Target, a PAS fold-4 domain-containing protein from Bradyrhizobium: MTSRFQREFETAVTPLLLVDPRPGLHIVESNHAYAAATMIDPSKVAGEKMFDVFPDNPDDPLADGVANLFASLRTVAQTGQPHAMAIQRYDVRSPNGGFVERYWQPLNSPVLNEAGDLAFILHRVVDVTALHVHRVSES

Starting binder, a nanobody of 117 residues: DVQLVESGGGVVQPGGSLRLSCVASGYSFSDLVMGWYRQAPGKEREKVAHILDDDLLDYADSAKGRFTISRDESKNTVYLQMNSLRPEDTAAYYCRALLFPTLTQYWGQGTLVTVSS

The site centres on a helical stretch of the target running from Asp64 to Gln78, flanked by loops and by the strand bearing His83. In the starting design, binder Val33, Leu52 and Leu56 gather on target Phe70, and the binder's third complementarity-determining loop (CDR3) lies along the helix. Framework Lys47 forms a salt bridge with target Asp56. Residues are numbered sequentially along each chain, without an antibody scheme. Every structure and outcome here comes from computation, and nothing has been measured.

The first step combines p.Ser30Gln, p.Leu52Trp and p.Phe100Tyr, and predicted binding is much weaker than for the starting design. The variant has no reliable pose. Leu52 in CDR2 sits against target Ala67 and Phe70, where tryptophan may be too large, but its effect cannot be separated from the others.

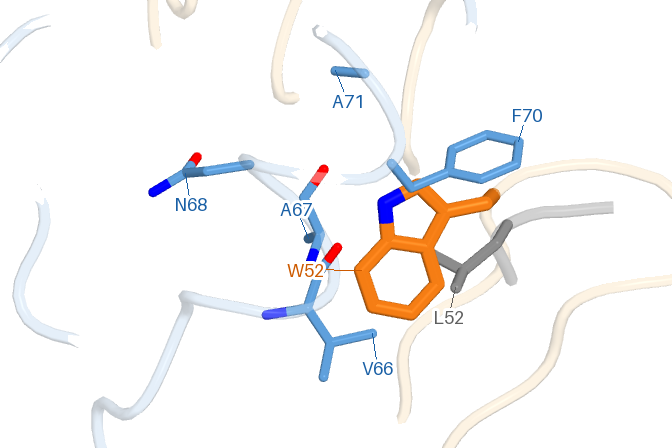
The p.Leu52Trp variant laid onto the earlier pose near target Ala67 and Phe70, with the old side chain gray, the new one orange and target residues blue. Only one of the repeated predictions is pictured each time, with dashes for its possible hydrogen bonds; the text follows the consensus of the predictions, so the two can differ.

Made alone, p.Phe100Asn in CDR3 is expected to help greatly. The phenylalanine rests on target Ala71, Arg74 and Gln78, whereas asparagine keeps Ala71 and hydrogen bonds to Arg74. In CDR1, the backbones of Ser30 and Leu32 gain hydrogen bonds to target Gln78 and Arg74, respectively. A small amide probably suits these polar neighbours better than a ring does. This design becomes the running best.

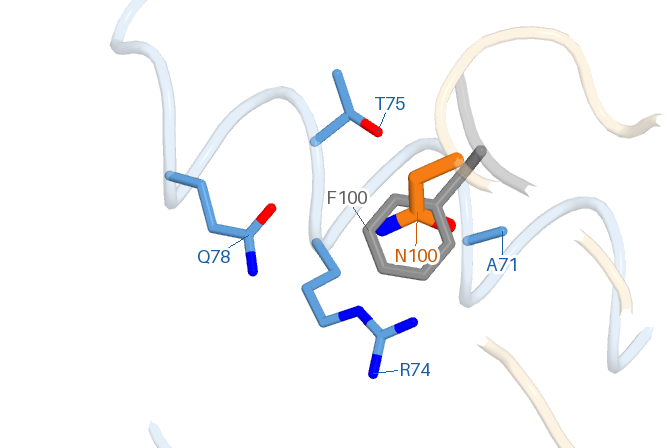
Mutation p.Phe100Asn among target Ala71, Arg74, Thr75 and Gln78.

With p.Ser30Ile, p.Leu52Phe and p.Arg96Asn, predicted binding is far weaker. No dependable pose emerges, so explanations rest on the old contacts. Asparagine lacks the charge that pairs CDR3 Arg96 with target Asp64, and phenylalanine may crowd the space Leu52 now fills beside target Phe51 and Phe70.

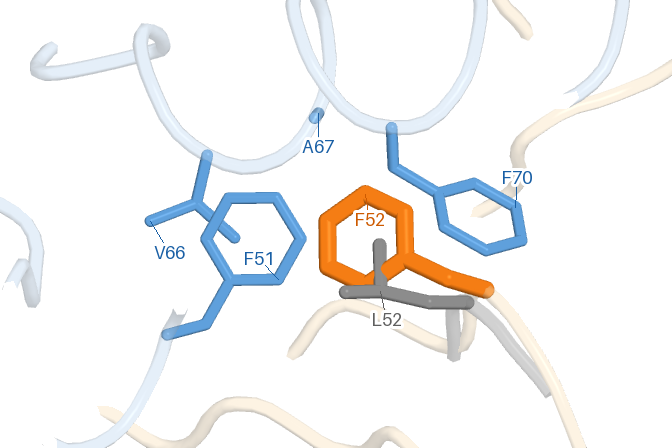
The p.Leu52Phe variant laid onto the earlier pose beside target Phe51 and Phe70.

The next step pairs p.Leu56Met in CDR2 with p.Gln105Lys in CDR3, and predicted binding is much stronger. Leucine meets only target Phe70, while the longer, flexible methionine also reaches Gly24, Leu25 and Phe51. Lysine turns a glancing contact with target Asp64 into a salt bridge, and binder Asn100 adds a hydrogen bond to target Gln78. Either mutation could account for the gain, and both pass into the running best.

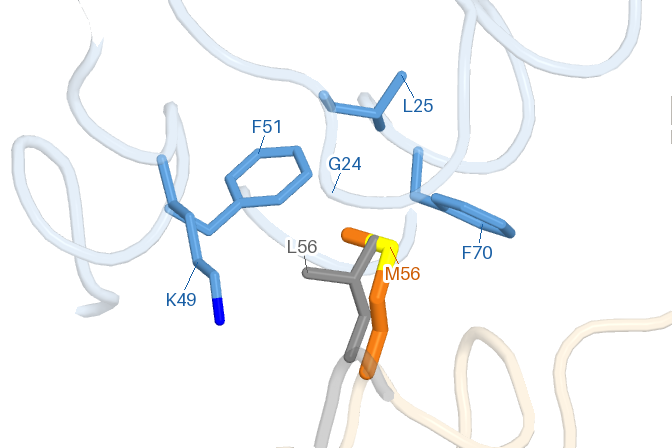
Mutation p.Leu56Met with target Gly24, Leu25, Phe51 and Phe70.

Together, p.Ser30Leu, p.Leu32Val and p.Arg96His are expected to hurt badly. Leu30 retains the backbone hydrogen bonds to target Arg74 and Gln78, but Val32 loses its hold on Arg74, as do binder Phe29 and Asn100. Histidine, shorter than arginine and mostly neutral, gives up the salt bridge to target Asp64. Losses at both ends of the helix plausibly contribute.

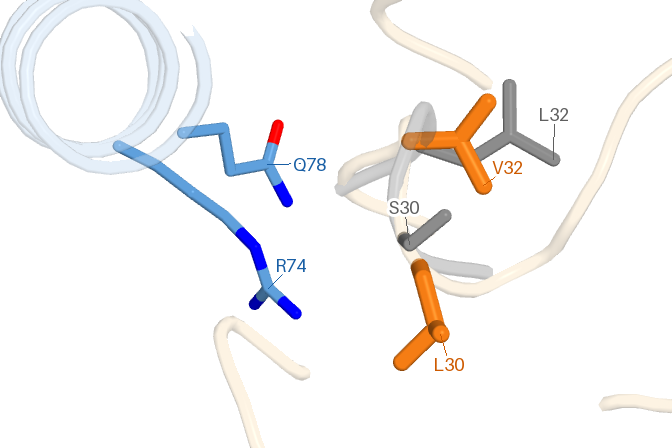
Mutations p.Ser30Leu and p.Leu32Val near target Arg74 and Gln78.

On its own, p.Leu32Tyr gives weaker predicted binding. The backbone at this position still bonds to target Arg74, yet binder Phe29 loses that partner and Asn100 loses its hydrogen bonds to Arg74 and Gln78. The new side chain may act indirectly, by shifting the neighbouring loops.

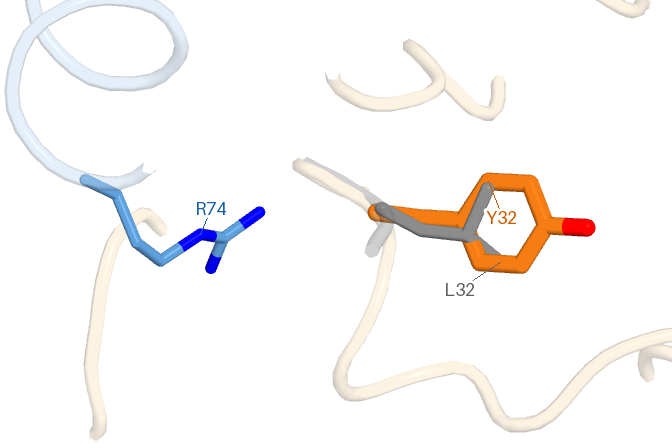
Mutation p.Leu32Tyr beside target Arg74.

Predicted binding weakens sharply under p.Leu32Arg, p.Leu52Ile and p.Leu98Phe. The complex cannot be placed with confidence. Arginine could bring a like charge near target Arg74, isoleucine reshapes the contact with target Phe51 and Phe70, and phenylalanine adds bulk where CDR3 Leu98 meets target Ala67 and Asn68. Any of these might be responsible.

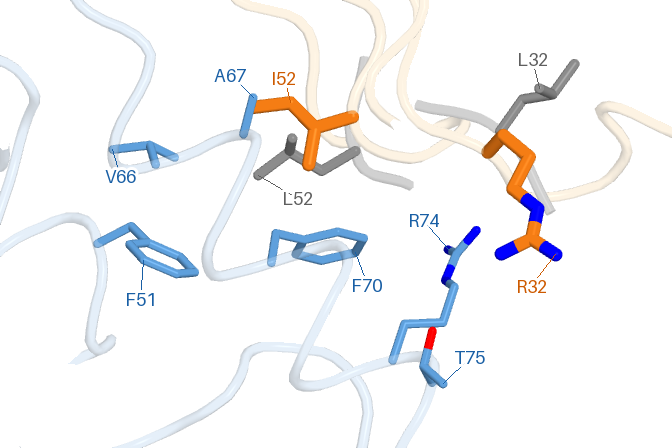
Mutations p.Leu52Ile and p.Leu32Arg with target Phe51, Phe70 and Arg74.

The single mutation p.Asn100Tyr is expected to hurt. Tyrosine lies against target Ala71, Arg74 and Gln78, as the original phenylalanine does, and forfeits asparagine's hydrogen bonds. The CDR1 backbone also lets go of Arg74. This supports the inference that a compact polar residue fits here better than an aromatic one.

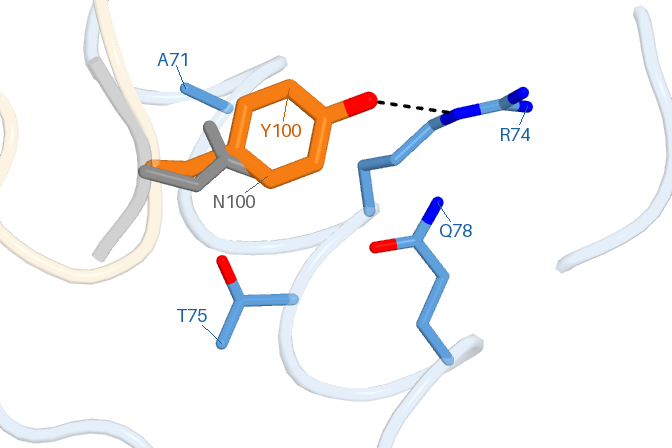
Mutation p.Asn100Tyr among target Ala71, Arg74 and Gln78.

A step combining p.Leu52Ile, p.Asn100Ser and p.Pro101Ser leaves predicted binding much weaker. Isoleucine keeps target Phe70 but trades Phe51 for Val66 and Ala67. Ser100 bonds to target Arg74 and Thr75 but no longer to Gln78, and Ser101 keeps the backbone bond to target His83 without proline's packing on Thr75. Binder Glu46 and His50 also lose contacts, suggesting a wider shift that no one mutation can be blamed for.

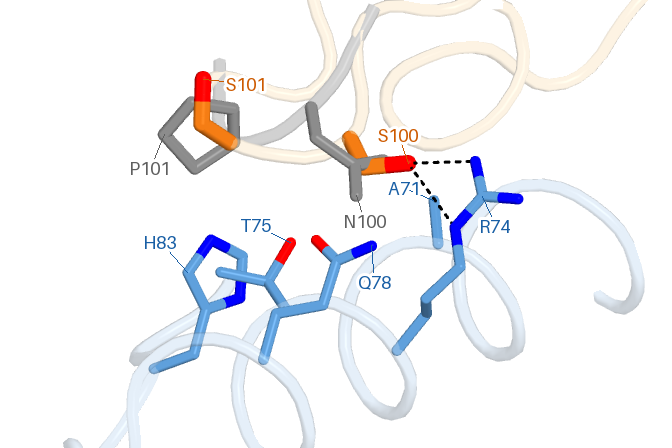
Mutations p.Asn100Ser and p.Pro101Ser near target Arg74, Thr75 and His83.

For p.Ser30Phe, p.Asp58Glu and p.Arg96Tyr, predicted binding is weaker. Phe30 lacks the backbone bonds that Ser30 makes to target Arg74 and Gln78, and Tyr96 only grazes target Asp64, without a salt bridge. Glu58 in CDR2 reaches target Val66 but still holds a negative charge close to target Asp56. The added packing seems too little to offset the lost polar contacts.

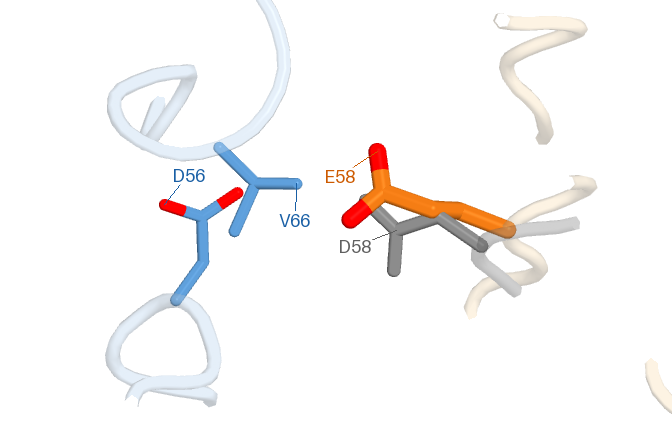
Mutation p.Asp58Glu near target Asp56 and Val66.

The CDR1 mutation p.Ser28Thr is expected to hurt. Neither serine nor threonine touches the target steadily, so direct contacts do not explain this. Nearby, binder Phe29 and Leu32 lose backbone bonds to target Arg74, and Ser30 loses its bond to Gln78, perhaps through a change in loop shape.

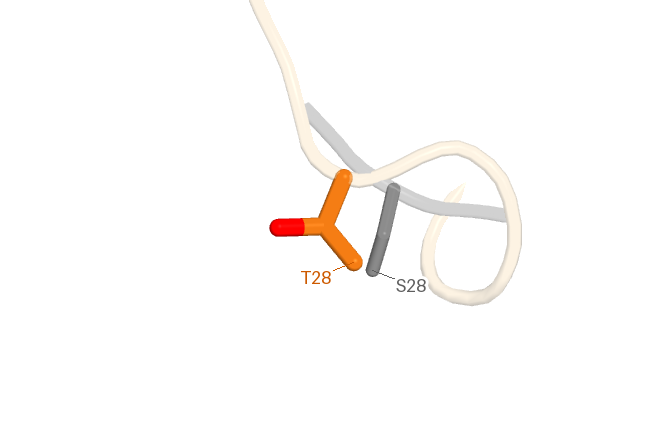
Mutation p.Ser28Thr, with no target residue close enough to be drawn.

Introducing p.Leu32Trp, p.Pro101His and p.Leu103His makes predicted binding far weaker. Trp32 has no stable contact, and His101 merely brushes target Thr75 and Thr79, losing the backbone bond to His83. In CDR3, His103 extends leucine's contact with target Ala71 to Ser72 and His83. That broader contact apparently cannot compensate, with much of CDR1's bonding to target Arg74 also gone.

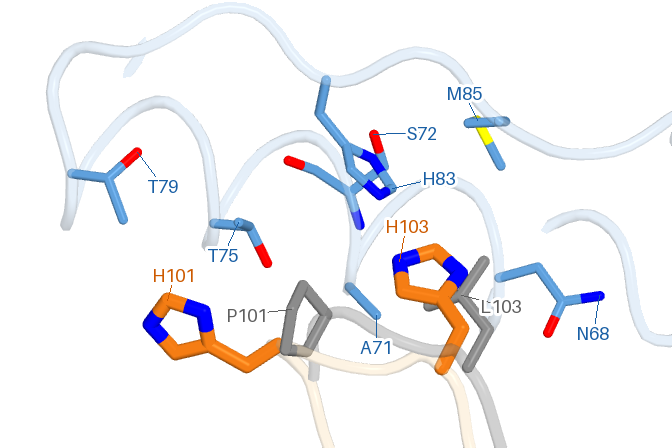
Mutations p.Leu103His and p.Pro101His near target Ala71, Ser72, Thr75 and His83.

Predicted binding is weaker with p.Leu32Lys alone. Binder Phe29, Ser30 and Lys32 all lack the earlier backbone bonds to target Arg74, although CDR2 Asp53 gains a salt bridge to it. Charge repulsion is possible, but neutral tyrosine is also unfavourable here, so leucine's part in shaping the loop is the more general inference.

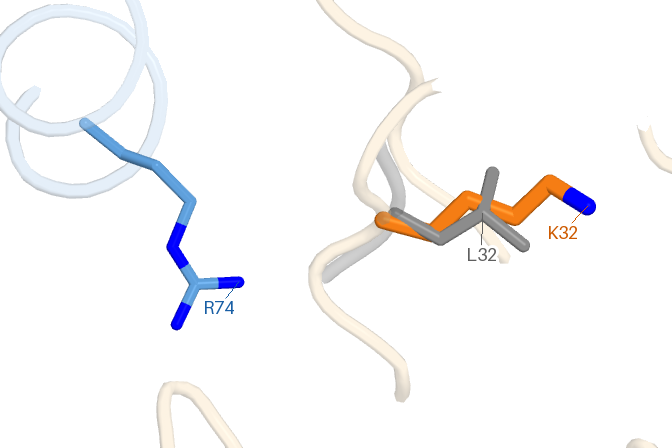
Mutation p.Leu32Lys beside target Arg74.

Another single mutation, p.Leu103Tyr, is expected to hurt considerably. Leucine rests on target Ala71, whereas tyrosine lies against His83 instead. Binder Phe29 and Ser30 lose their backbone bonds to the target helix. The ring may fit poorly between helix and strand, displacing the binder.

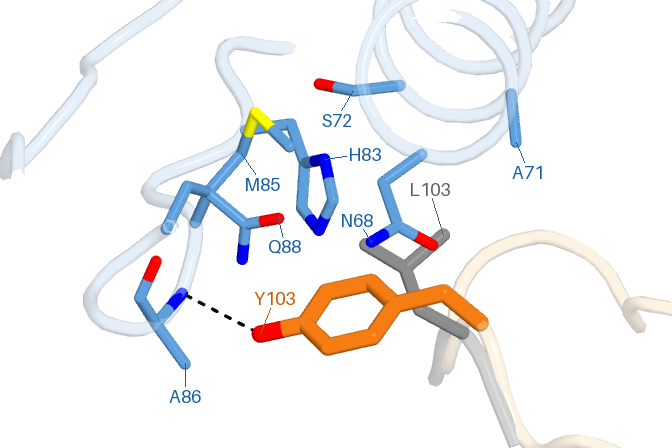
Mutation p.Leu103Tyr near target Ala71 and His83.

With p.Ser28Thr, p.Asp54Glu and p.Pro101Ser, predicted binding is stronger. Positions 28 and 54 make no lasting target contact before or after. Ser101 keeps the backbone bond to target His83 and exchanges packing on Thr75 for a backbone bond, possibly because serine, unlike proline, has a free backbone NH. Target Arg74 leaves the CDR1 backbone, pairing with binder Asp53 and resting against Asn100, which also bonds to target Thr75. Since p.Ser28Thr is unfavourable alone and p.Pro101Ser appears in an earlier, weaker variant, the credit belongs to the combination. It becomes the running best.

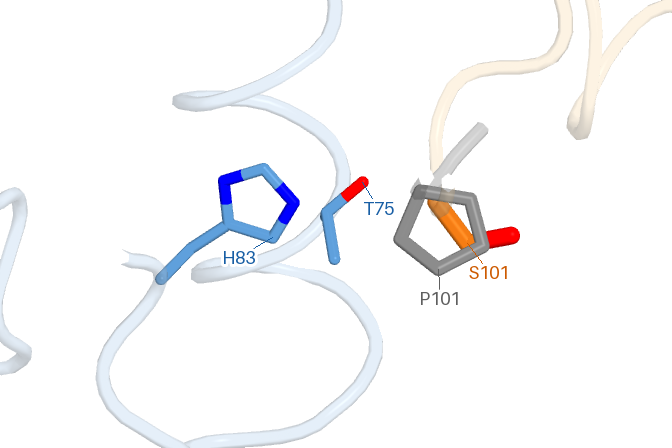
Mutation p.Pro101Ser with target Thr75 and His83.

The pair p.Val33Tyr and p.Met56Leu is expected to hurt severely. Leucine keeps target Phe51 and Phe70 but falls short of Gly24 and Leu25. Tyr33 in CDR1 spreads from target Phe70 onto Ala71, while binder Leu98 and Asn100 lose Ala71, as though displaced by the ring. Lost reach and added bulk may both matter.

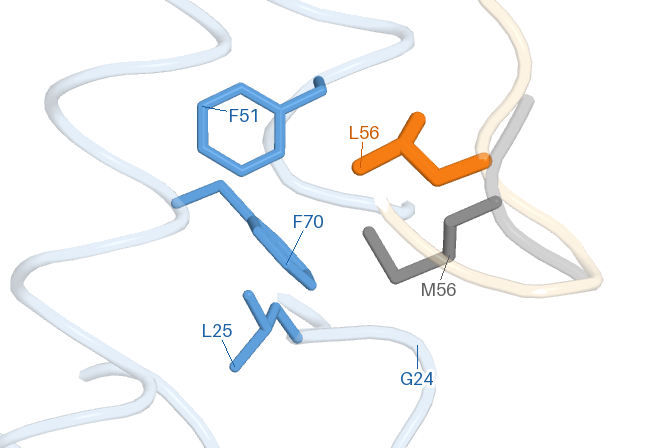
Mutation p.Met56Leu with target Gly24, Leu25, Phe51 and Phe70.

The best design overall is therefore the one carrying p.Ser28Thr, p.Asp54Glu, p.Leu56Met, p.Phe100Asn, p.Pro101Ser and p.Gln105Lys. Its interface is modelled with confidence, and its predicted binding is much stronger than at the start.

Final sequence: DVQLVESGGGVVQPGGSLRLSCVASGYTFSDLVMGWYRQAPGKEREKVAHILDEDMLDYADSAKGRFTISRDESKNTVYLQMNSLRPEDTAAYYCRALLNSTLTKYWGQGTLVTVSS

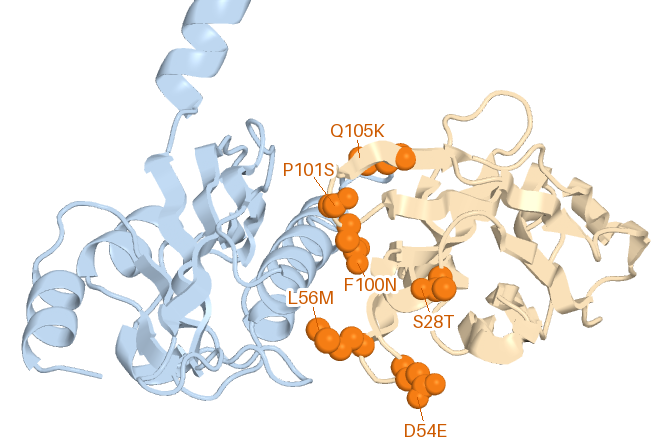
The final complex, with the target pale blue, the binder pale orange and side chains that differ from the start as orange spheres.

For this target, the predictions favour moderately sized hydrophobic side chains around Phe70: binder Val33, Leu52 and a methionine at 56 that reaches the target's Gly24–Leu25 loop, with Leu98 on target Ala67 and Ala71. They favour positive charges at binder positions 96 and 105 facing target Asp64, and retain framework Lys47 against target Asp56. At the helix's polar end, they prefer asparagine at 100, the clearest isolated gain. In the final combination, binder Ser101 bonds through the backbone to target Thr75 and His83, Ser30 to Gln78, and Asp53 pairs with Arg74.

The predictions disfavour aromatic rings at binder position 100, tyrosine at 103, and tyrosine or lysine in place of Leu32. Replacing Ser30, Val33, Leu52 or Arg96 also looks risky, although that evidence comes only from combined mutations.